# Fitting antibody loops to the strand and helices of a ParE toxin

The site on this ParE toxin from Spirochaetaceae posed a mixed chemical problem. It offered a strand with backbone groups available for hydrogen bonding, a patch of aliphatic and aromatic side chains on the neighboring helices, and a scattering of acidic residues. A binder had to cover the oily surface while leaving the polar groups with suitable partners.

Target sequence: MNYGLEIHYAVGDDLENGRLSYEQLRQGLGDELFAEVYSTMTRLQDNPLLFQKRYGEFRIVVTKRFQYKIVYRVEEEKVYVIAVSHPRQHPTAWMERIE

The starting antibody Fv: VH: QVQLVQSGAEVKKPGSSVKVSCKTSGGRSRRSAINWVRQAPGQGPEWMGRVRLSKGKTNYAQKFQGRITITADKSTSTAYMELSSLTSEDTAIYYCARQDNVFIGRVGEYWGQGTLVTVSS VL: QSVLTQPPSASGTPGQRVTISCSGSSSNNGNTFFNWYQHLPGTAPKLLMSSDDNRASGVPARFSGSKSGTSASLAISGLRSEDEADYYCASSGVFSTSLVFGGGTKLTVL

Here is the predicted structure of the unmutated complex.
């Protein structure tokens, strides 16, 4: 891992409704969502510039199984994850979080 | 200079409540979070919860759910921690700690001086 | 909940390198960040390291942190008498806002 990883405090909240919904379908499925999202973030640490900028300095990667969008930026050899959203969420709702 | 100033020491009876204040100044305190950490004699610290000063969003440790209320007054840059149903096990030094970033894991960049709360029968 | 185990004491002589360990359980699914704090009795604690290896502002470069699985380490190189203090690790789940502290390590500089 060449890049550091910083995760916005609200990302857990972003995921909570999804976690609860998936747990109601099957015990442990919400944990699988969390695990996929985090593993996608750690893979970003190896090559975070692979994905194009979408909104100013921010980039988006979509998880393979659950199709959640991870919004992040890269600065000073660190990956800053700002938001994680369900595919049906408004695409720019996370912009309230940036400075 | 960032500062955190806490209210003075308190002596409480079991079953009562305590409310500790933490006023912060300096830097960009409006976007800060105030975390509460206590340390009982002979024990390691315990994180109790936090409040984001801008919108008052709180997070509480599961151990304290139902007994703790953390609030913020952004006009005075002051956070308050209230702990109810006190027992002797709540005797500790209570610290507030300021976090000036929005990222997980960066707790306690700046600390208050601590408030001793003694719960005795 | 996770339990963080630290050795109750550690020691070294000036100029040496000392490592303080912090062992956790895997109850957080291995997705945790570790912090380190320095505490001189009678004063407020001080953040040394956050998110495993990020040194806090104003902390000398001779302090470093690392993580392996559910365990973390704080290393202090070039040990100085002023490093004599209590050291606490803490962990947080990567999506959690809760923080769990270890019991602490008293470092003595001989």
């Amino acid at each position: 891992m060449n890049y550091g990883l910083e995760i916005h405090y609200a990302v857990g909240d972003d995921l909570e409704n999804g976690r609860l919904s998936y747990e109601q379908l099957r015990q442990g499925l919400g944990d699988e969502l969390f695990a996929e999202v985090y593993s996608t973030m750690t893979r970003l640490q190896d090559n975070p510039l692979l994905f194009q900028k979408r909104y100013g300095e921010f980039r988006i990667v979509v998880t393979k199984r659950f199709q959640y969008k991870i919004v992040y930026r890269v600065e000073e050899e660190k990956v800053y994850v700002i938001a994680v959203s369900h595919p049906r969420q408004h695409p720019t709702a996370w912009m309230e979080r940036i400075e | 200079q960032v500062q955190l100033v806490q209210s003075g020491a308190e002596v409480k009876k079991p079953g009562s409540s305590v409310k500790v204040s933490c006023k912060t100044s300096g830097g960009r305190s409006r976007r800060s979070a105030i975390n509460w950490v206590r340390q009982a004699p002979g024990q390691g610290p315990e994180w109790m919860g936090r409040v984001r000063l801008s919108k008052g969003k709180t997070n509480y440790a599961q151990k304290f759910q139902g007994r703790i209320t953390i609030t913020a007054d952004k006009s005075t840059s002051t956070a308050y921690m209230e702990l109810s149903s006190l027992t002797s096990e709540d005797t500790a030094i209570y610290y507030c700690a300021r976090q000036d970033n929005v990222f997980i894991g960066r707790v306690g960049e700046y600390w208050g001086q601590g408030t001793l709360v003694t719960v005795s029968s | 909940q996770s339990v963080l185990t630290q050795p109750p004491s550690a020691s070294g002589t000036p100029g040496q390198r000392v490592t303080i360990s912090c062992s956790g359980s895997s109850s957080n699914n291995g997705n945790t960040f570790f912090n380190w704090y320095q505490h001189l009795p009678g004063t407020a604690p001080k953040l040394l390291m956050s998110s495993d290896d990020n040194r806090a502002s104003g902390v000398p470069a001779r302090f470093s942190g690392s993580k392996s699985g559910t365990s973390a380490s704080l290393a202090i190189s070039g040990l100085r008498s002023e490093d004599e203090a209590d050291y606490y690790c803490a962990s947080s789940g990567v999506f959690s806002t809760s923080l769990v502290f270890g019991g602490g390590t008293k470092l003595t500089v001989l």

Every structure and binding effect described here, however plausible, was a prediction and not a measurement. Residues are numbered sequentially along each chain, not by an antibody numbering scheme. Each trial made one swap in the parent sequence, meaning the best design up to that point.

## CDR-L3 and the target's helices

Trial 1 was light-chain F95Y. The phenylalanine lay in a hydrophobic pocket formed by target I7, V11, L15, F34, V37, Y38 and M41. For the F95Y variant, predicted affinity relative to the parent sequence fell sharply, and the phenylalanine was kept. The variant could not be placed on the target with confidence, so its contacts were unknown. Tyrosine adds only a hydroxyl, but a pocket this oily probably had neither room for it nor a hydrogen-bond partner to replace the water it would give up.

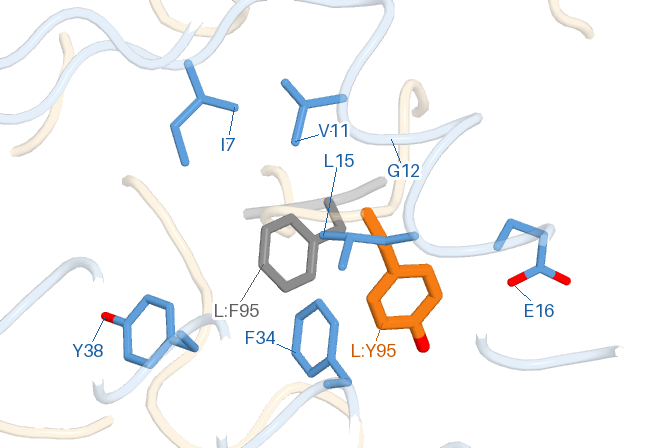
Light-chain F95Y near target I7, V11, L15, F34 and Y38, with the old side chain in gray, the new one in orange and target residues in blue. Only one of the repeated predictions is pictured each time, with dashes for its possible hydrogen bonds; some don't hold up in repeat predictions, and the text doesn't count them.

Trial 2 was light-chain V94W, one position over, where the valine touched target Y38. The effect of V94W on predicted binding was favorable, and it entered the parent sequence. The tryptophan kept Y38 and also reached target L5, I7 and M41. Elsewhere, heavy-chain A33 and Q99 met target Y9 and light-chain T97 met G12, while light-chain F95 gave up I7. The broad indole ring likely helped by covering nonpolar surface between strand and helix that valine was too short to reach.

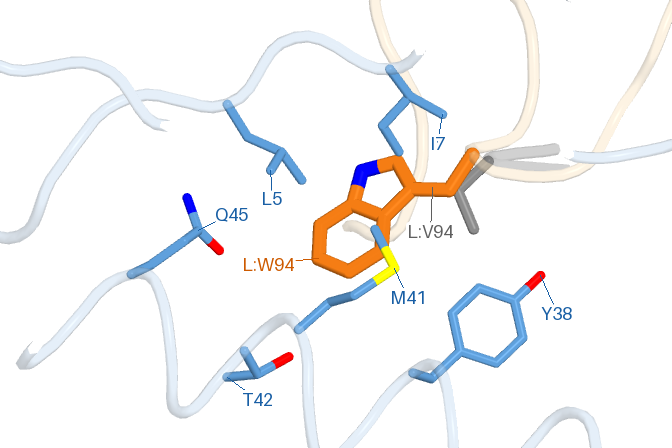
Light-chain V94W with target L5, I7, Y38, M41, T42 and Q45.

Trial 3 was light-chain F95A, removing the ring that still rested against target V11, L15, F34, V37, Y38 and M41. When it came to F95A, modelled binding got much worse, and the swap was dropped. Again no reliable bound structure emerged. A methyl group would leave the pocket largely empty. Taken with the tyrosine result, this suggested that the position needed a side chain both large and wholly nonpolar.

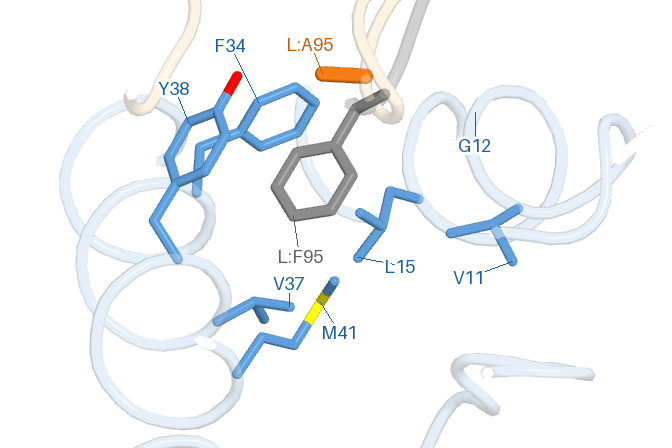
Light-chain F95A, laid onto the earlier design's pose, with target V11, L15, F34, V37, Y38 and M41.

## Around the target's N-terminal strand

Trial 4 was heavy-chain R30Y in CDR-H1, where the arginine only grazed target E99. With the parent sequence as the baseline, R30Y kept predicted affinity at about the same level and was not adopted. The tyrosine found no lasting contact. The arginine's slight approach to an acidic residue had apparently been worth little.

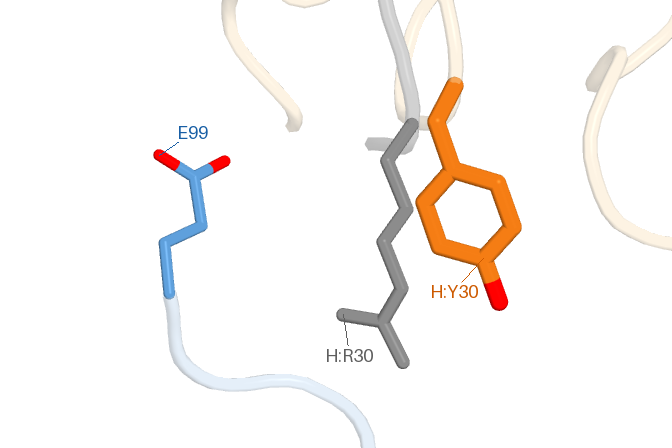
Heavy-chain R30Y with target E99.

Trial 5 was heavy-chain I104V in CDR-H3. The isoleucine made a backbone-to-backbone hydrogen bond with target I7 and leaned on I7 and Y9. Following I104V, the binder was predicted to bind more strongly, and the swap was carried forward. Valine kept the same contacts. Heavy-chain R31 gained a salt bridge to target E99, whereas heavy-chain K55 lost one to E96, and heavy-chain A33 and Q99 left Y9. These changes did not clearly explain the gain. Valine may have fitted more comfortably while preserving the nonpolar, beta-branched character that suits an extended backbone.

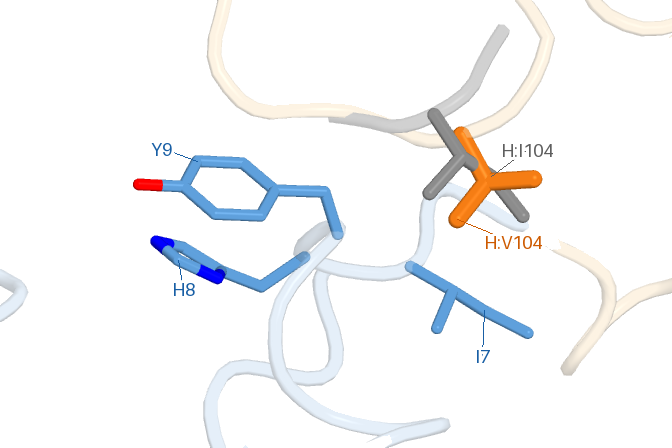
Heavy-chain I104V with target I7, H8 and Y9.

Trial 6 was light-chain S51D in CDR-L2, where the serine hydrogen-bonded to target E6. For the S51D variant, computed affinity fell relative to the parent sequence, so the serine stayed. The aspartate pressed against E6 without that hydrogen bond. Replacing a hydroxyl with a carboxylate directly beside another carboxylate probably cost twice, removing a bond and adding repulsion.

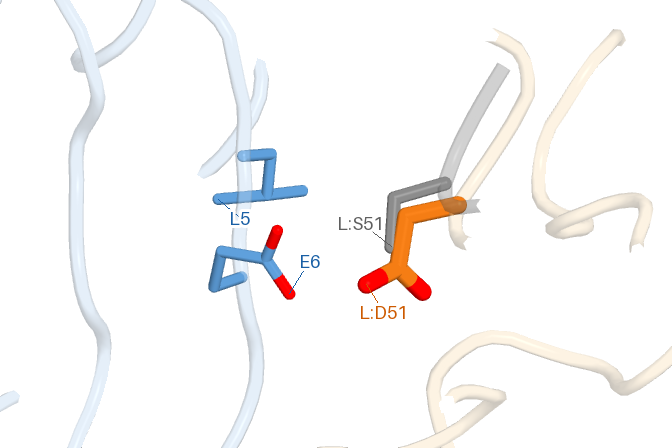
Light-chain S51D with target L5 and E6.

Trial 7 was heavy-chain A33L in CDR-H1. By this point the alanine had no stable contact with the target. The effect of A33L on modelled binding was favorable, and the leucine joined the parent sequence. It packed against target Y9. Heavy-chain R31 also gained a hydrogen bond from its backbone to Y9, heavy-chain R50 bonded to the backbone of Y9, and the salt bridge from heavy-chain K55 to target E96 returned. The longer nonpolar side chain plausibly closed a gap beside the tyrosine and steadied it for its polar partners.

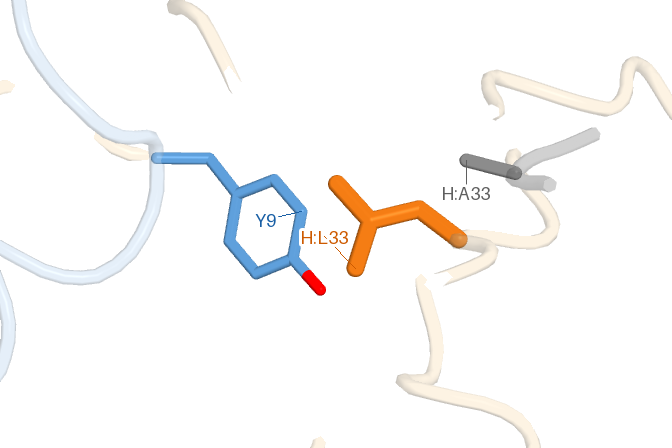
Heavy-chain A33L with target Y9.

Trial 8 was heavy-chain V102P in CDR-H3. The valine lay against target H8 and Y9 and shared a backbone hydrogen bond with Y9. When it came to V102P, predicted binding got worse, and the valine was retained. Proline preserved those local contacts, and heavy-chain R50 and K57 picked up target D13, the former through a salt bridge. However, heavy-chain R31 lost its bond to Y9, and light-chain F33 came away from target L5 and I7. Proline restricts backbone angles, so it may have shifted the loop enough to disturb the fit farther along the strand.

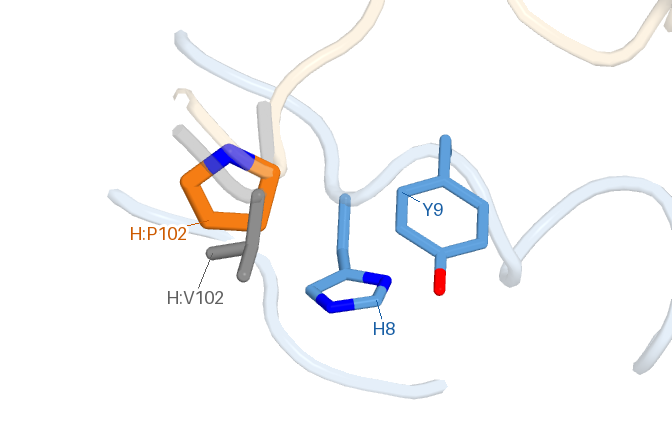
Heavy-chain V102P with target H8 and Y9.

Trial 9 was heavy-chain V104N. In the current parent sequence, this valine touched target I7 and held the backbone hydrogen bond to it. With that design as the baseline, V104N greatly lowered predicted affinity and was discarded. The asparagine made no stable contact, even through its backbone. Also gone were the links from heavy-chain R31 to target Y9, heavy-chain K55 to E96 and light-chain F33 to L5. Asparagine is close to valine in size, but it is polar and less inclined to form strands. Beside the isoleucine and valine results, this implied that pairing with the target strand depended on a nonpolar, branched side chain here.

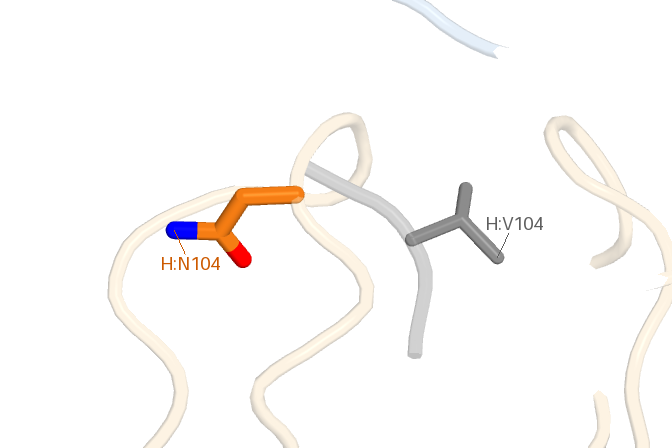
Heavy-chain V104N, with the old binder laid onto the new pose and no target residue near enough to draw.

## The rim and the loops flanking the strand

Trial 10 was heavy-chain R28S, at a CDR-H1 position with no persistent target contact. Following R28S, the binder was expected to bind about as strongly as before, and the parent sequence was unchanged. The serine did not engage the target either. A positive charge that reached none of the target's acids seemed to be dispensable.

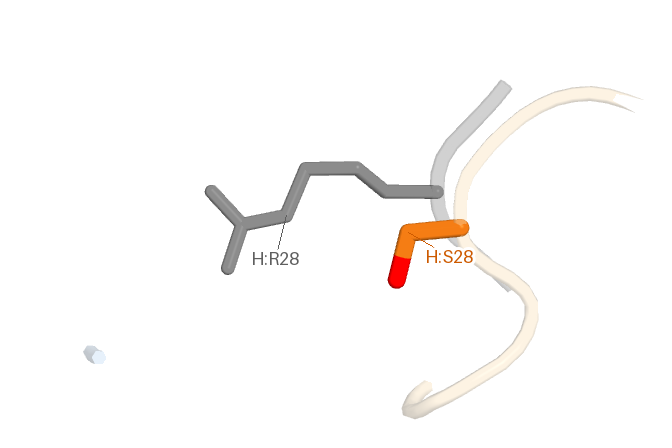
Heavy-chain R28S, with no target residue close enough to be shown.

Trial 11 was heavy-chain K55S in CDR-H2, where the lysine formed a salt bridge with target E96. For the K55S variant, predicted affinity stayed roughly level with the parent sequence, which kept its lysine. The serine fell out of contact, while heavy-chain R52 gained a salt bridge to target D13. The new pair may have offset the lost one. Alternatively, the E96 bridge, which had come and gone in earlier trials, may never have contributed much.

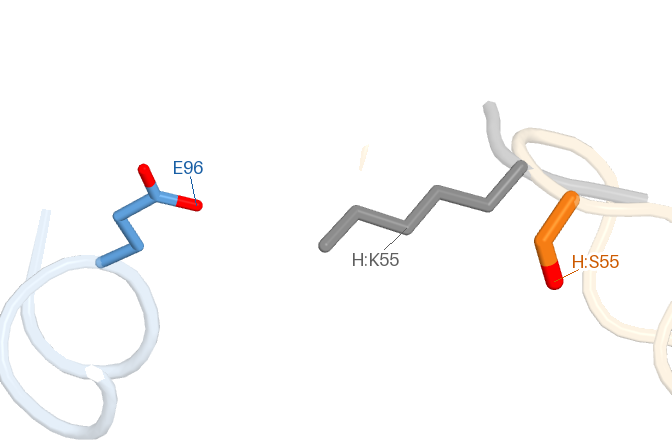
Heavy-chain K55S with target E96.

Trial 12 was light-chain D52N in CDR-L2, where the aspartate had no regular partner on the target. The effect of D52N on computed binding was essentially neutral, and it was not taken forward. The asparagine also stayed clear of the target. Removing a negative charge might seem useful near an acidic surface, but this one was probably too remote to matter.

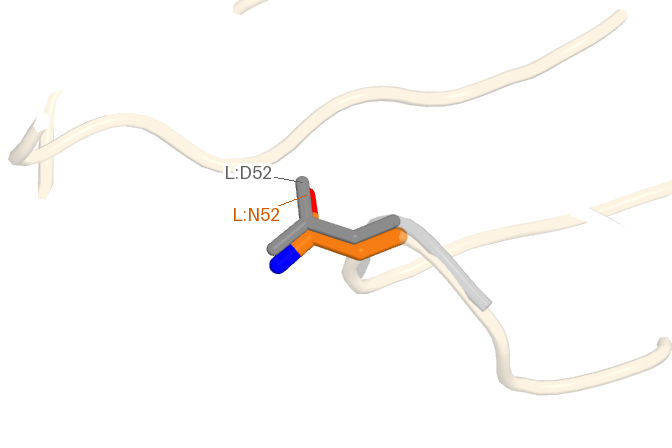
Light-chain D52N, with no target residue within drawing range.

Trial 13 was light-chain N54D, in the same loop. The asparagine only brushed target E6 and K78. When it came to N54D, modelled binding stayed about where it was, and the asparagine remained. The aspartate brought a like charge near E6, yet without the penalty seen for light-chain S51D. This position likely escaped because it had no firm hydrogen bond left to lose and sat less tightly against the glutamate.

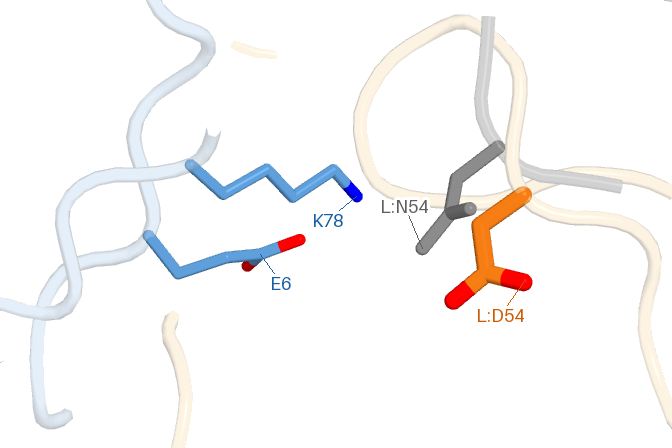
Light-chain N54D with target E6 and K78.

Trial 14 was light-chain N28V in CDR-L1, at a residue with no sustained target contact. With the parent sequence as the baseline, N28V left predicted affinity about the same and was set aside. The valine also found nothing to rest on. Added hydrophobicity presumably brought no benefit without a target surface to bury it against.

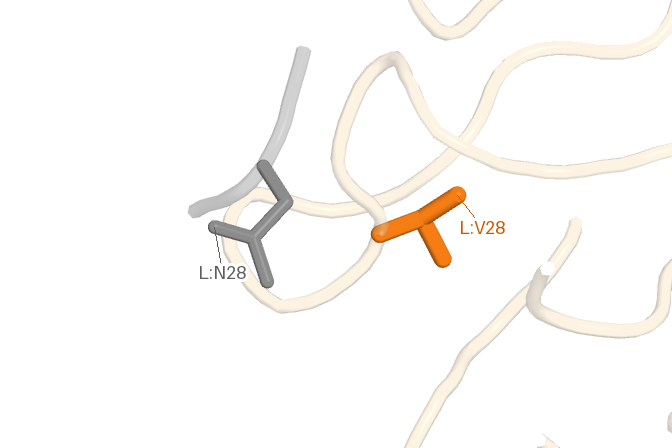
Light-chain N28V, with the old binder laid onto the new pose and no target residue close enough to appear.

Trial 15 was heavy-chain R50Y in CDR-H2, where the arginine hydrogen-bonded to the backbone of target Y9. Following R50Y, the binder was predicted to bind about as strongly as before, and the arginine was kept. The tyrosine made no steady contact, and heavy-chain K55 lost its bridge to target E96, while light-chain T97 settled against Y9. The arginine's bond therefore looked replaceable, perhaps because other residues already held Y9.

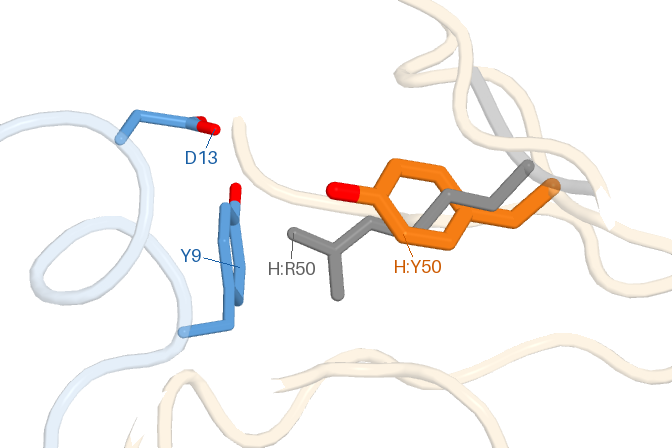
Heavy-chain R50Y with target Y9 and D13.

Trial 16 was light-chain F33W in CDR-L1, where the phenylalanine lay across target L5 and I7. For the F33W variant, computed affinity fell relative to the parent sequence, and the swap was rejected. Tryptophan touched the same residues, and heavy-chain V104 regained contact with target Y9, so the contacts did not account for the loss. The larger ring reached no new target residue and may have crowded a space bordered by light-chain W94.

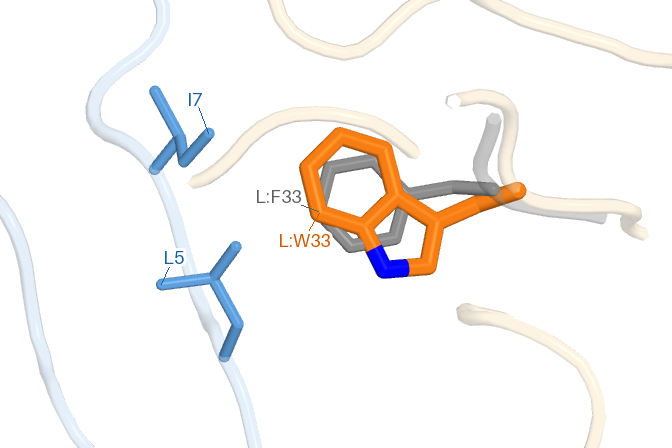
Light-chain F33W with target L5 and I7.

## The assembled interface

The best design was the one from trial 7, combining light-chain V94W with heavy-chain I104V and A33L. It was predicted to bind far better than the starting Fv, with a confidently modelled interface.

Its sequence: VH: QVQLVQSGAEVKKPGSSVKVSCKTSGGRSRRSLINWVRQAPGQGPEWMGRVRLSKGKTNYAQKFQGRITITADKSTSTAYMELSSLTSEDTAIYYCARQDNVFVGRVGEYWGQGTLVTVSS VL: QSVLTQPPSASGTPGQRVTISCSGSSSNNGNTFFNWYQHLPGTAPKLLMSSDDNRASGVPARFSGSKSGTSASLAISGLRSEDEADYYCASSGWFSTSLVFGGGTKLTVL

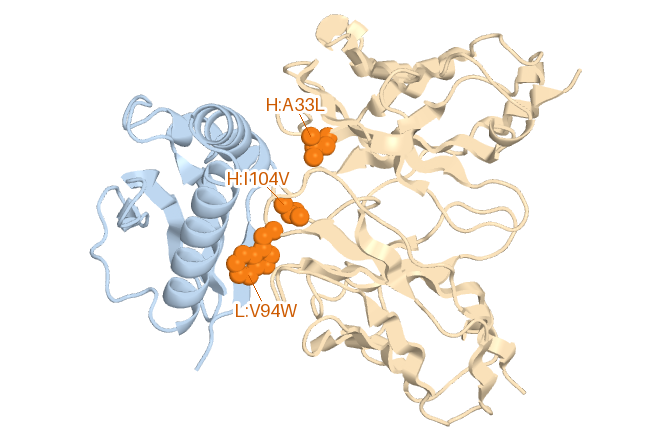
The whole final complex, with the target in pale blue, the binder in pale orange and the side chains that differ from the start as orange spheres.

## What the target wants from a binder

The predictions favored a close nonpolar fit against the helices. Light-chain 95 needed phenylalanine in the pocket lined by target V11, L15, F34, V37, Y38 and M41, accepting neither an added hydroxyl nor loss of the ring. Light-chain 94 did better with tryptophan spanning target L5, I7, Y38 and M41, whereas light-chain 33 preferred phenylalanine to the larger ring.

Along the strand, they favored backbone hydrogen bonds from heavy-chain V102 and V104 to target Y9 and I7, with heavy-chain L33 against Y9. Heavy-chain F103, resting on target E6, I7, H8, Y80 and I82, and the salt bridge from heavy-chain R106 to E6 appeared in both the starting and final designs, though neither was tested. Target E6 was better served by the hydroxyl of light-chain S51 than by an acid.

The changes to avoid, by these predictions, were polar groups at light-chain 95 or heavy-chain 104, proline at heavy-chain 102, and a negative charge pressed against target E6. Swaps around the rim, even those that removed a salt bridge or hydrogen bond, made little computed difference. The gains came from adjusting the size of nonpolar side chains at or just beside the contact surface.